Mutational analysis of a minibinder against a Planosporangium carrier domain

The target is a carrier domain-containing protein from Planosporangium, and the sequence used may represent one domain of it.

Target sequence: MPEQTIADRVRRLVVEAAPIAVGRVHAGMVLTDDLGYDSLSLLELMGLLEAEFDLPPVDGDFRSVRTLQDAEDMVRRVLDARRSRPRTPA

The starting design, a helical minibinder of 73 residues: SDEDDEEIRRKRRELVEALKRVQKVAGESTPKADEIRREAAEALDRYPELKELFLALMSDDELEALREVLEEQ

The predicted pose of the binder on its target:
């Protein structure tokens, strides 16, 4: 089976956490306005993204996430930063 | 560290549960509802870093539900 892209994985979680039933999503959709997110569902999405990608807590980075594209960009950015800063020396 | 990460996530879950309780009593003026809202405000104050995140993510409706308690702070 081909591996899913970061974008595919983020989109799936955004659909799963959305308070309304959503069949298709576009990168420009605003999570609150277009997909019905509120603070609780945003916090749930944040936790789902952390678990999916094994991220550290993204509290600071997630504050600026408004669109689906923003969520994908945030995940990519955090993963890139994690590669530049090893977690804990052995 | 991983232990610090788990502590942050635990605190975040505490705030989420407190705010779920506030949503359940939205519009109620009973002493129990007032206690629930005050407990949520106290939880937000216990974790000021998470309070800033939460305020950034809250909708206008959610802010309105907590406005009186947050403004008393």
């Amino acid at each position: 089976m081909p591996e899913q892209t970061i974008a595919d994985r983020v989109r799936r979680l955004v659909v799963e956490a959305a308070p309304i039933a959503v069949g298709r999503v576009h990168a420009g959709m605003v999570l609150t306005d277009d997909l019905g997110y509120d603070s609780l569902s945003l916090l749930e999405l944040m936790g789902l993204l952390e678990a999916e990608f094994d991220l550290p807590p993204v509290d600071g980075d997630f504050r600026s996430v408004r669109t689906l594209q923003d969520a994908e960009d945030m995940v990519r950015r955090v993963l890139d930063a994690r590669r530049s800063r090893p977690r804990t020396p052995a | 560290s991983d232990e610090d990460d788990e502590e942050i996530r635990r605190k975040r879950r505490e705030l989420v549960e407190a705010l779920k309780r506030v949503q359940k009593v939205a519009g109620e003026s009973t002493p129990k509802a007032d206690e629930i809202r005050r407990e949520a405000a106290e939880a937000l104050d216990r974790y000021p870093e998470l309070k800033e995140l939460f305020l950034a993510l809250m909708s206008d409706d959610e802010l309105e539900a907590l406005r009186e308690v947050l403004e008393e702070q």

The site comprises a helical stretch of the target from S39 to E50, the adjacent D38, a loop from L55 to D59, and the helical residues F62 and R63. The binder meets it mainly with helices 1 and 3. All structures here are modeled, so every effect on binding should be read as a prediction. Each candidate is built from and compared with the working design, the best one up to that point. Mutations are always in the binder.

The first candidate carries R12M. Binder R12 lies in helix 1, against target M46, and forms salt bridges with E50 and D59. Computed binding goes down sharply, and the model cannot place the binder with confidence. Methionine keeps a long side chain but has no charge, which suggests that pairing with these acids helps anchor the complex.

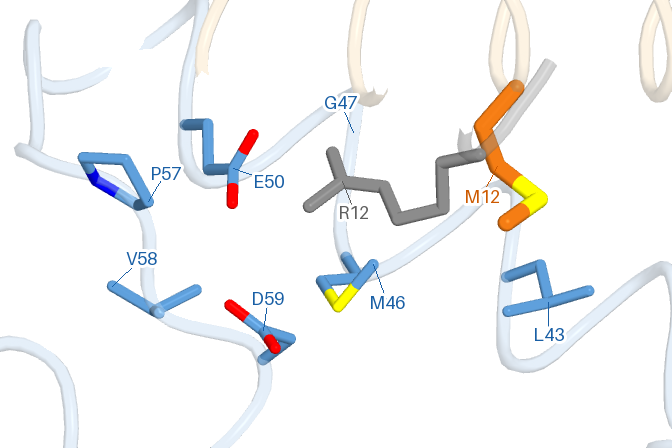
R12M near target M46, E50 and D59, with the old side chain gray, the new one orange and target residues blue. Here and below, any dashes link polar atoms that lie close in one sampled model; some don't hold up in repeat predictions, and the text doesn't count them.

The next combines D5Y and R9K in helix 1 with F54Y in helix 3. Originally, D5 and R9 touch target P57, R9 also bonds to E50 and the L55 backbone, and F54 rests on S39 and L43. The prediction is essentially unchanged, and the starting design is kept. Y5 extends to target P56, K9 loses the E50 salt bridge, and Y54 keeps the same partners. Gains and losses may cancel, but cannot be separated here.

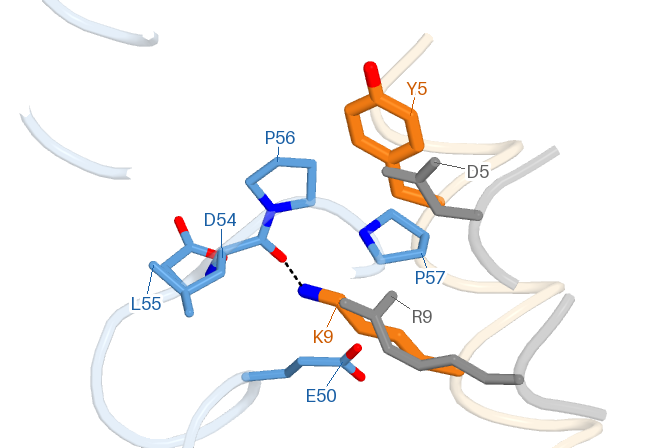
R9K and D5Y beside target E50, L55, P56 and P57.

K20R replaces a helix 1 lysine that only grazes target L40. This candidate is superior by the score and becomes the working design. R20 lies against L40, and its longer side chain probably covers that hydrophobic residue better while remaining suited to solvent.

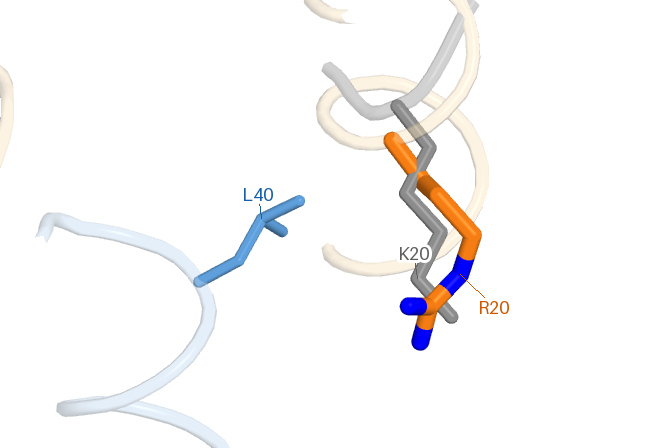
K20R beside target L40.

I8A shortens a helix 1 residue that contacts target P57. The candidate comes out behind in the prediction. A8 still reaches the proline, but a methyl group presumably buries less of its ring.

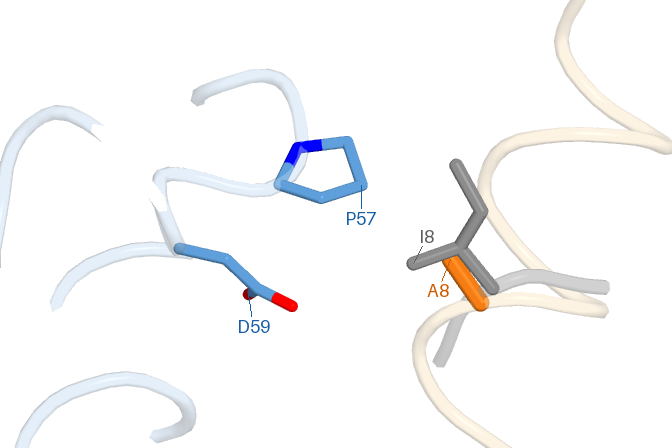
I8A near target P57 and D59.

Further along helix 1, L19A trims a leucine resting on target L40. Computed binding goes down steeply. A19 still touches L40, and the binder's F54 now does too. The helices may settle differently in this background, though the contacts do not explain so large a loss.

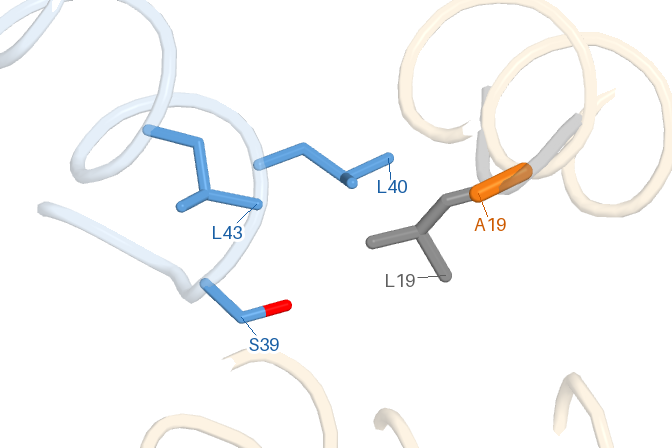
L19A near target S39, L40 and L43.

R9K is then tested alone, replacing the arginine that pairs with target E50, hydrogen bonds to the L55 backbone and touches P57. By the score, it is inferior. K9 keeps the backbone bond and the proline contact but forms no salt bridge with E50. Arginine's broad guanidinium group seems better able to serve the acid and the backbone at once, and the earlier combination may have masked this cost.

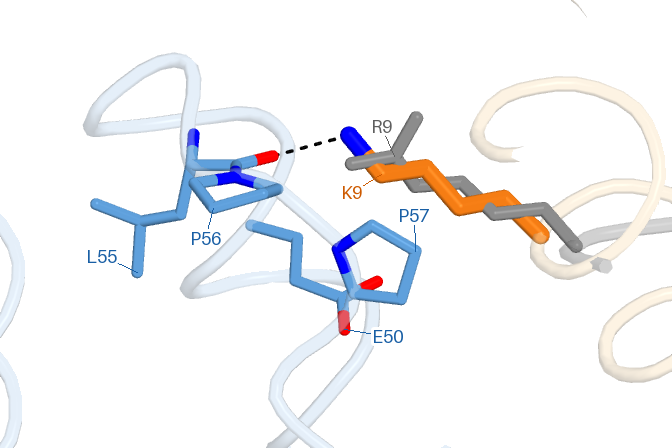
R9K beside target E50, L55, P56 and P57.

In helix 3, L57K puts a charge where leucine contacts target L42, L43 and F62. The prediction places this candidate behind. K57 hydrogen bonds to S39 and the V65 backbone but leaves L43 and F62. The polar bonds apparently do not make up for the lost hydrophobic fit.

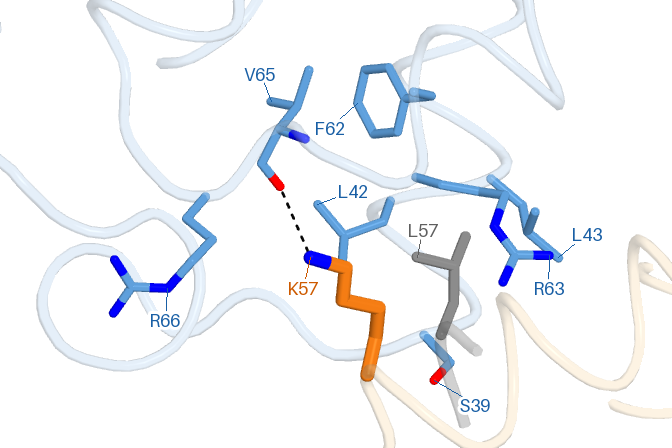
L57K among target S39, L42, L43, F62 and V65.

V16L enlarges a helix 1 valine that sits against target L43. Computed binding goes down. L16 touches L40 and E44 instead, suggesting that leucine's shape directs its bulk away from L43.

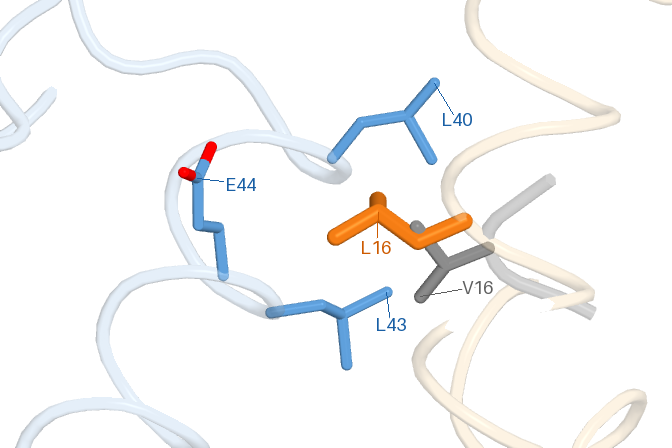
V16L near target L40, L43 and E44.

D5V makes the aspartate beside target P57 hydrophobic. The result is far inferior by the score. V5 still touches P57, while the binder's R9 loses contact with it. Valine's poor fit to the start of a helix could contribute, since tyrosine was tolerated in combination, but the contacts leave the size of the effect unexplained.

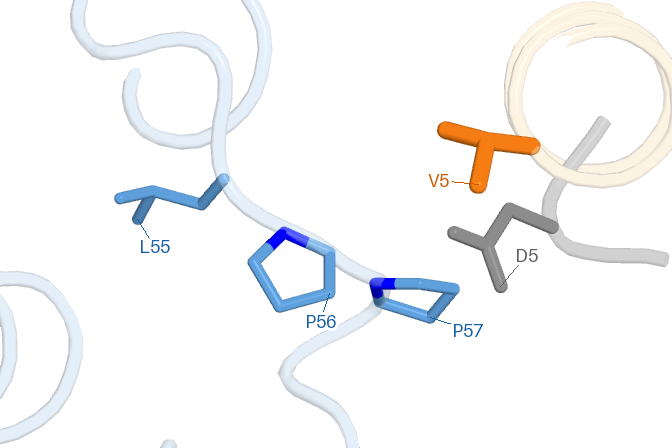
D5V beside target L55, P56 and P57.

Q23R alters a helix 1 glutamine that hydrogen bonds to target D38 and S39 and touches L40. It comes out behind in the prediction. R23 forms a salt bridge with D38 and stays on L40, but the S39 bond is gone. A compact amide may suit this spot better than a long, charged side chain.

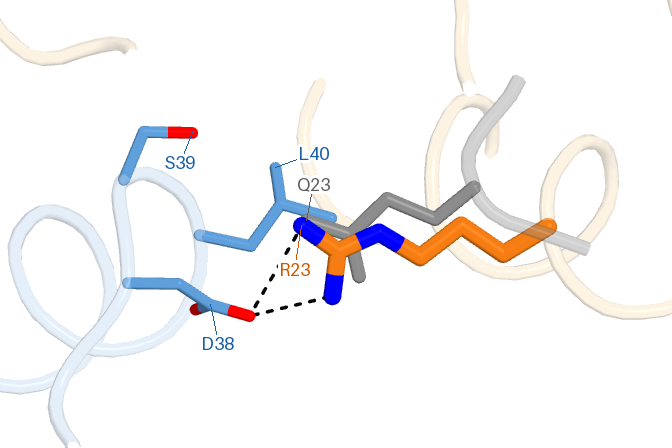
Q23R beside target D38, S39 and L40.

I8Y places an aromatic ring where isoleucine meets target P57. This candidate is inferior by the score. Y8 keeps P57 and hydrogen bonds to D59, but in helix 3, L53 loses target M46 and L57 loses target L42. The ring may gain its local contacts by displacing the binder elsewhere.

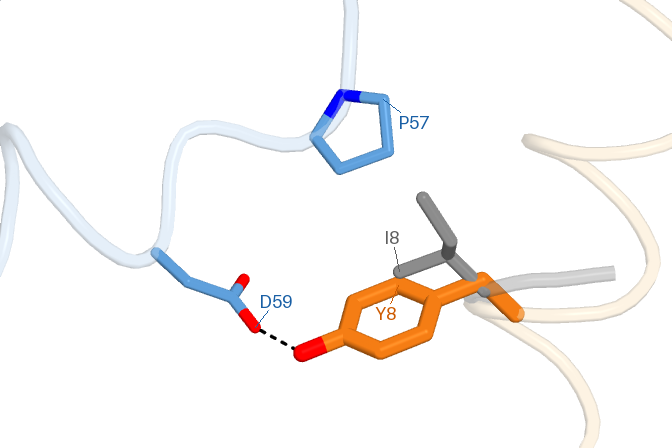
I8Y beside target P57 and D59.

With L57F, phenylalanine replaces the leucine among target L42, L43 and F62. Computed binding goes down by a large margin. F57 retains those partners and adds R63, while binder L53 comes off target M46. The rigid ring is probably too bulky to let helix 3 sit closely.

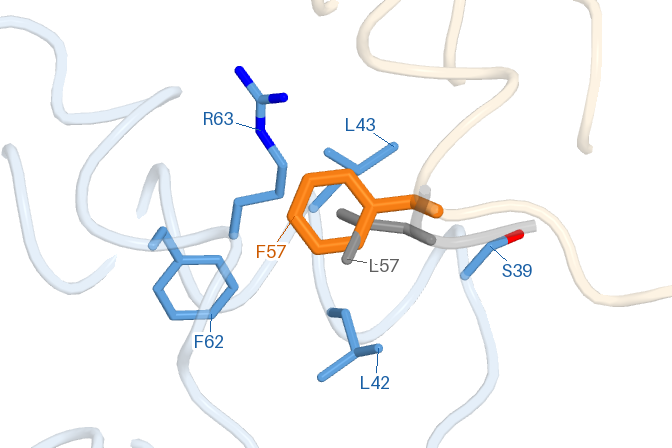
L57F among target L42, L43, F62 and R63.

L50A truncates a helix 3 leucine at the fringe of the interface, in faint contact with target D59. In the prediction it falls behind. A50 is just as marginal to D59, so direct contacts offer no explanation; leucine may instead support the binder's own fold.

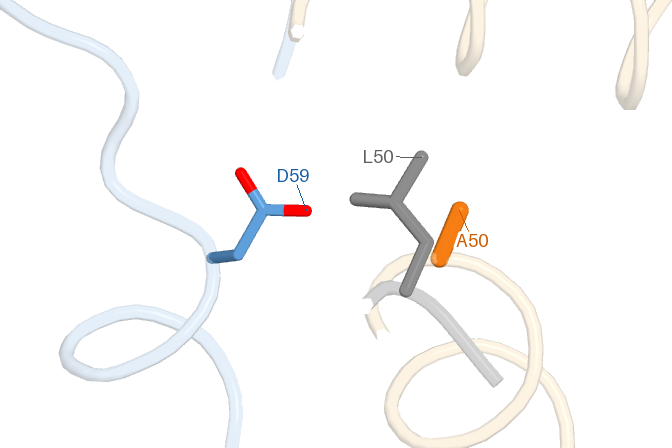
L50A near target D59.

V16I adds a carbon to the valine on target L43. Computed binding goes up, and the mutation joins K20R in the working design. I16 stays on L43, and binder L50 now rests against target D59. Unlike leucine, isoleucine shares valine's branching next to the backbone, which likely lets it add volume in the same orientation.

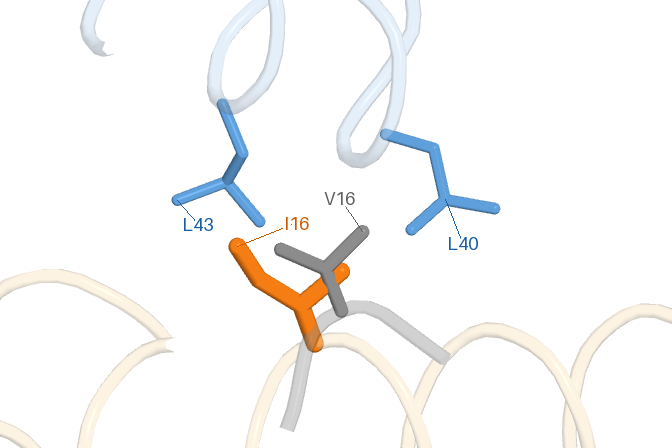
V16I beside target L40 and L43.

The following candidate combines L19G, A43V and F54L. Beforehand, L19 touches target L40, A43 in helix 2 has no consistent target contact, and F54 lies on L43. The combination comes out ahead in the prediction, and all three are carried forward. G19 is almost clear of L40, V43 remains outside the interface, and L54 contacts S39 and L43. Binder R12 and L53 also reach L43, and R20 pairs with E44. This looks like a collective repacking, for which no single mutation can be credited. Given the L19A result, a small residue at 19 may depend on the accompanying changes.

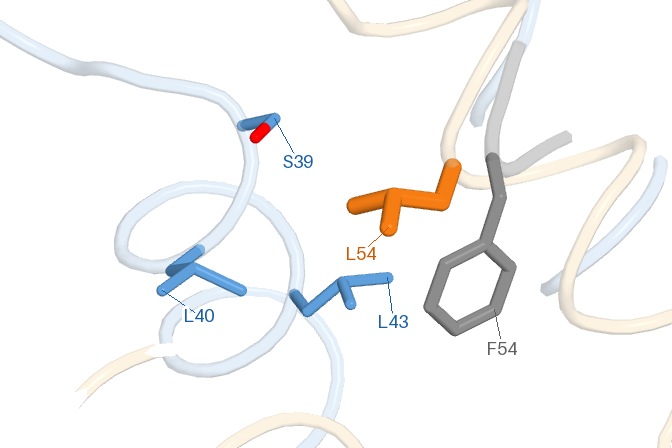
F54L beside target S39, L40 and L43.

Q23Y replaces the glutamine, which now hydrogen bonds to target D38 and touches L40. The score rates it inferior. Y23 keeps L40 but loses the D38 bond. Together with Q23R, this points to a preference for a modestly sized polar side chain.

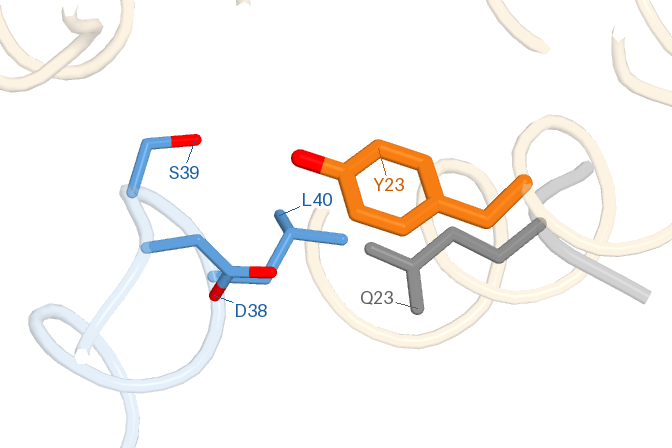
Q23Y beside target D38, S39 and L40.

L57Y changes the leucine that now contacts target S39, L42 and L43. The candidate comes out far behind in the prediction. In a shifted pose, Y57 keeps L42, reaches L31, T32 and Y37, and hydrogen bonds to the V65 backbone, while binder L53 loses L43 and D59. As with phenylalanine, the ring appears too large for the space that leucine fills.

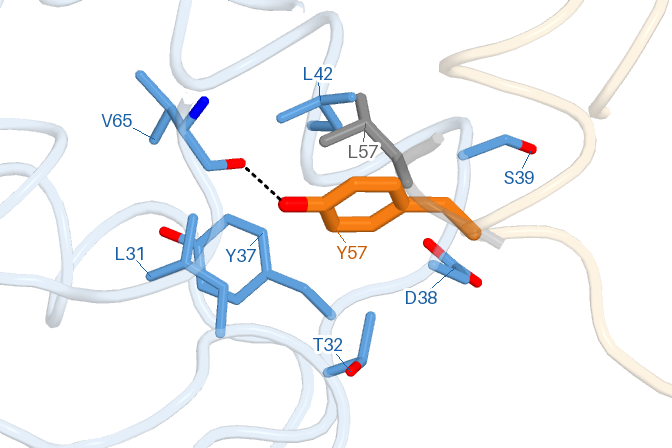
L57Y near target L31, T32, Y37, L42 and V65, with the old binder superimposed on the new pose.

The best design overall carries V16I, L19G, K20R, A43V and F54L. It is far superior to the starting design by the score, and its interface is modeled with confidence.

Final sequence: SDEDDEEIRRKRRELIEAGRRVQKVAGESTPKADEIRREAAEVLDRYPELKELLLALMSDDELEALREVLEEQ

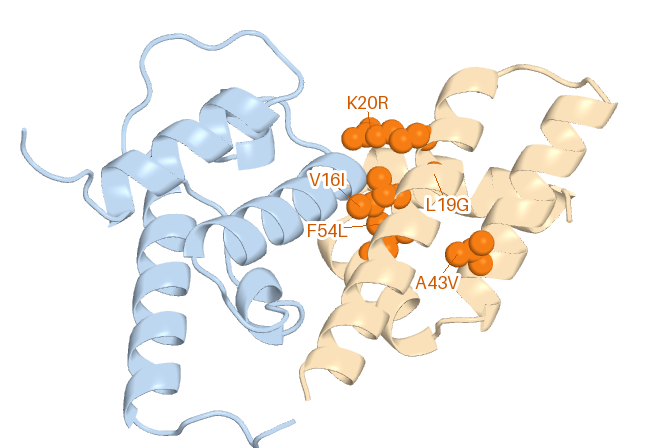
The final complex, with the target pale blue, the binder pale orange and side chains that differ from the start shown as orange spheres.

For this target, the predictions favor an aliphatic core bordered by arginines. The hydrophobic surface of target L42, L43 and M46 is covered by binder I16, L53, L54 and L57, with isoleucine preferred at 16 and leucine at 57. Around it, R9 and R12 pair with target E50, R12 also with D59, and R20 covers L40 while reaching D38 and E44 in the final model. Glutamine at 23 suits target D38, and D5 and I8 suit the P57 loop. Binder L50 is worth keeping despite its marginal contact, whereas L53 and E62, which bonds to target S39, remain untested.

The predictions disfavor removing the charge at 12, lysine at 9, aromatic or charged residues at 57, leucine at 16, valine at 5, and arginine or tyrosine at 23. Position 8 does best with a medium-sized side chain, and shrinking 19 is supported only together with A43V and F54L. New hydrogen bonds or salt bridges tend not to help when they come at the expense of the existing fit.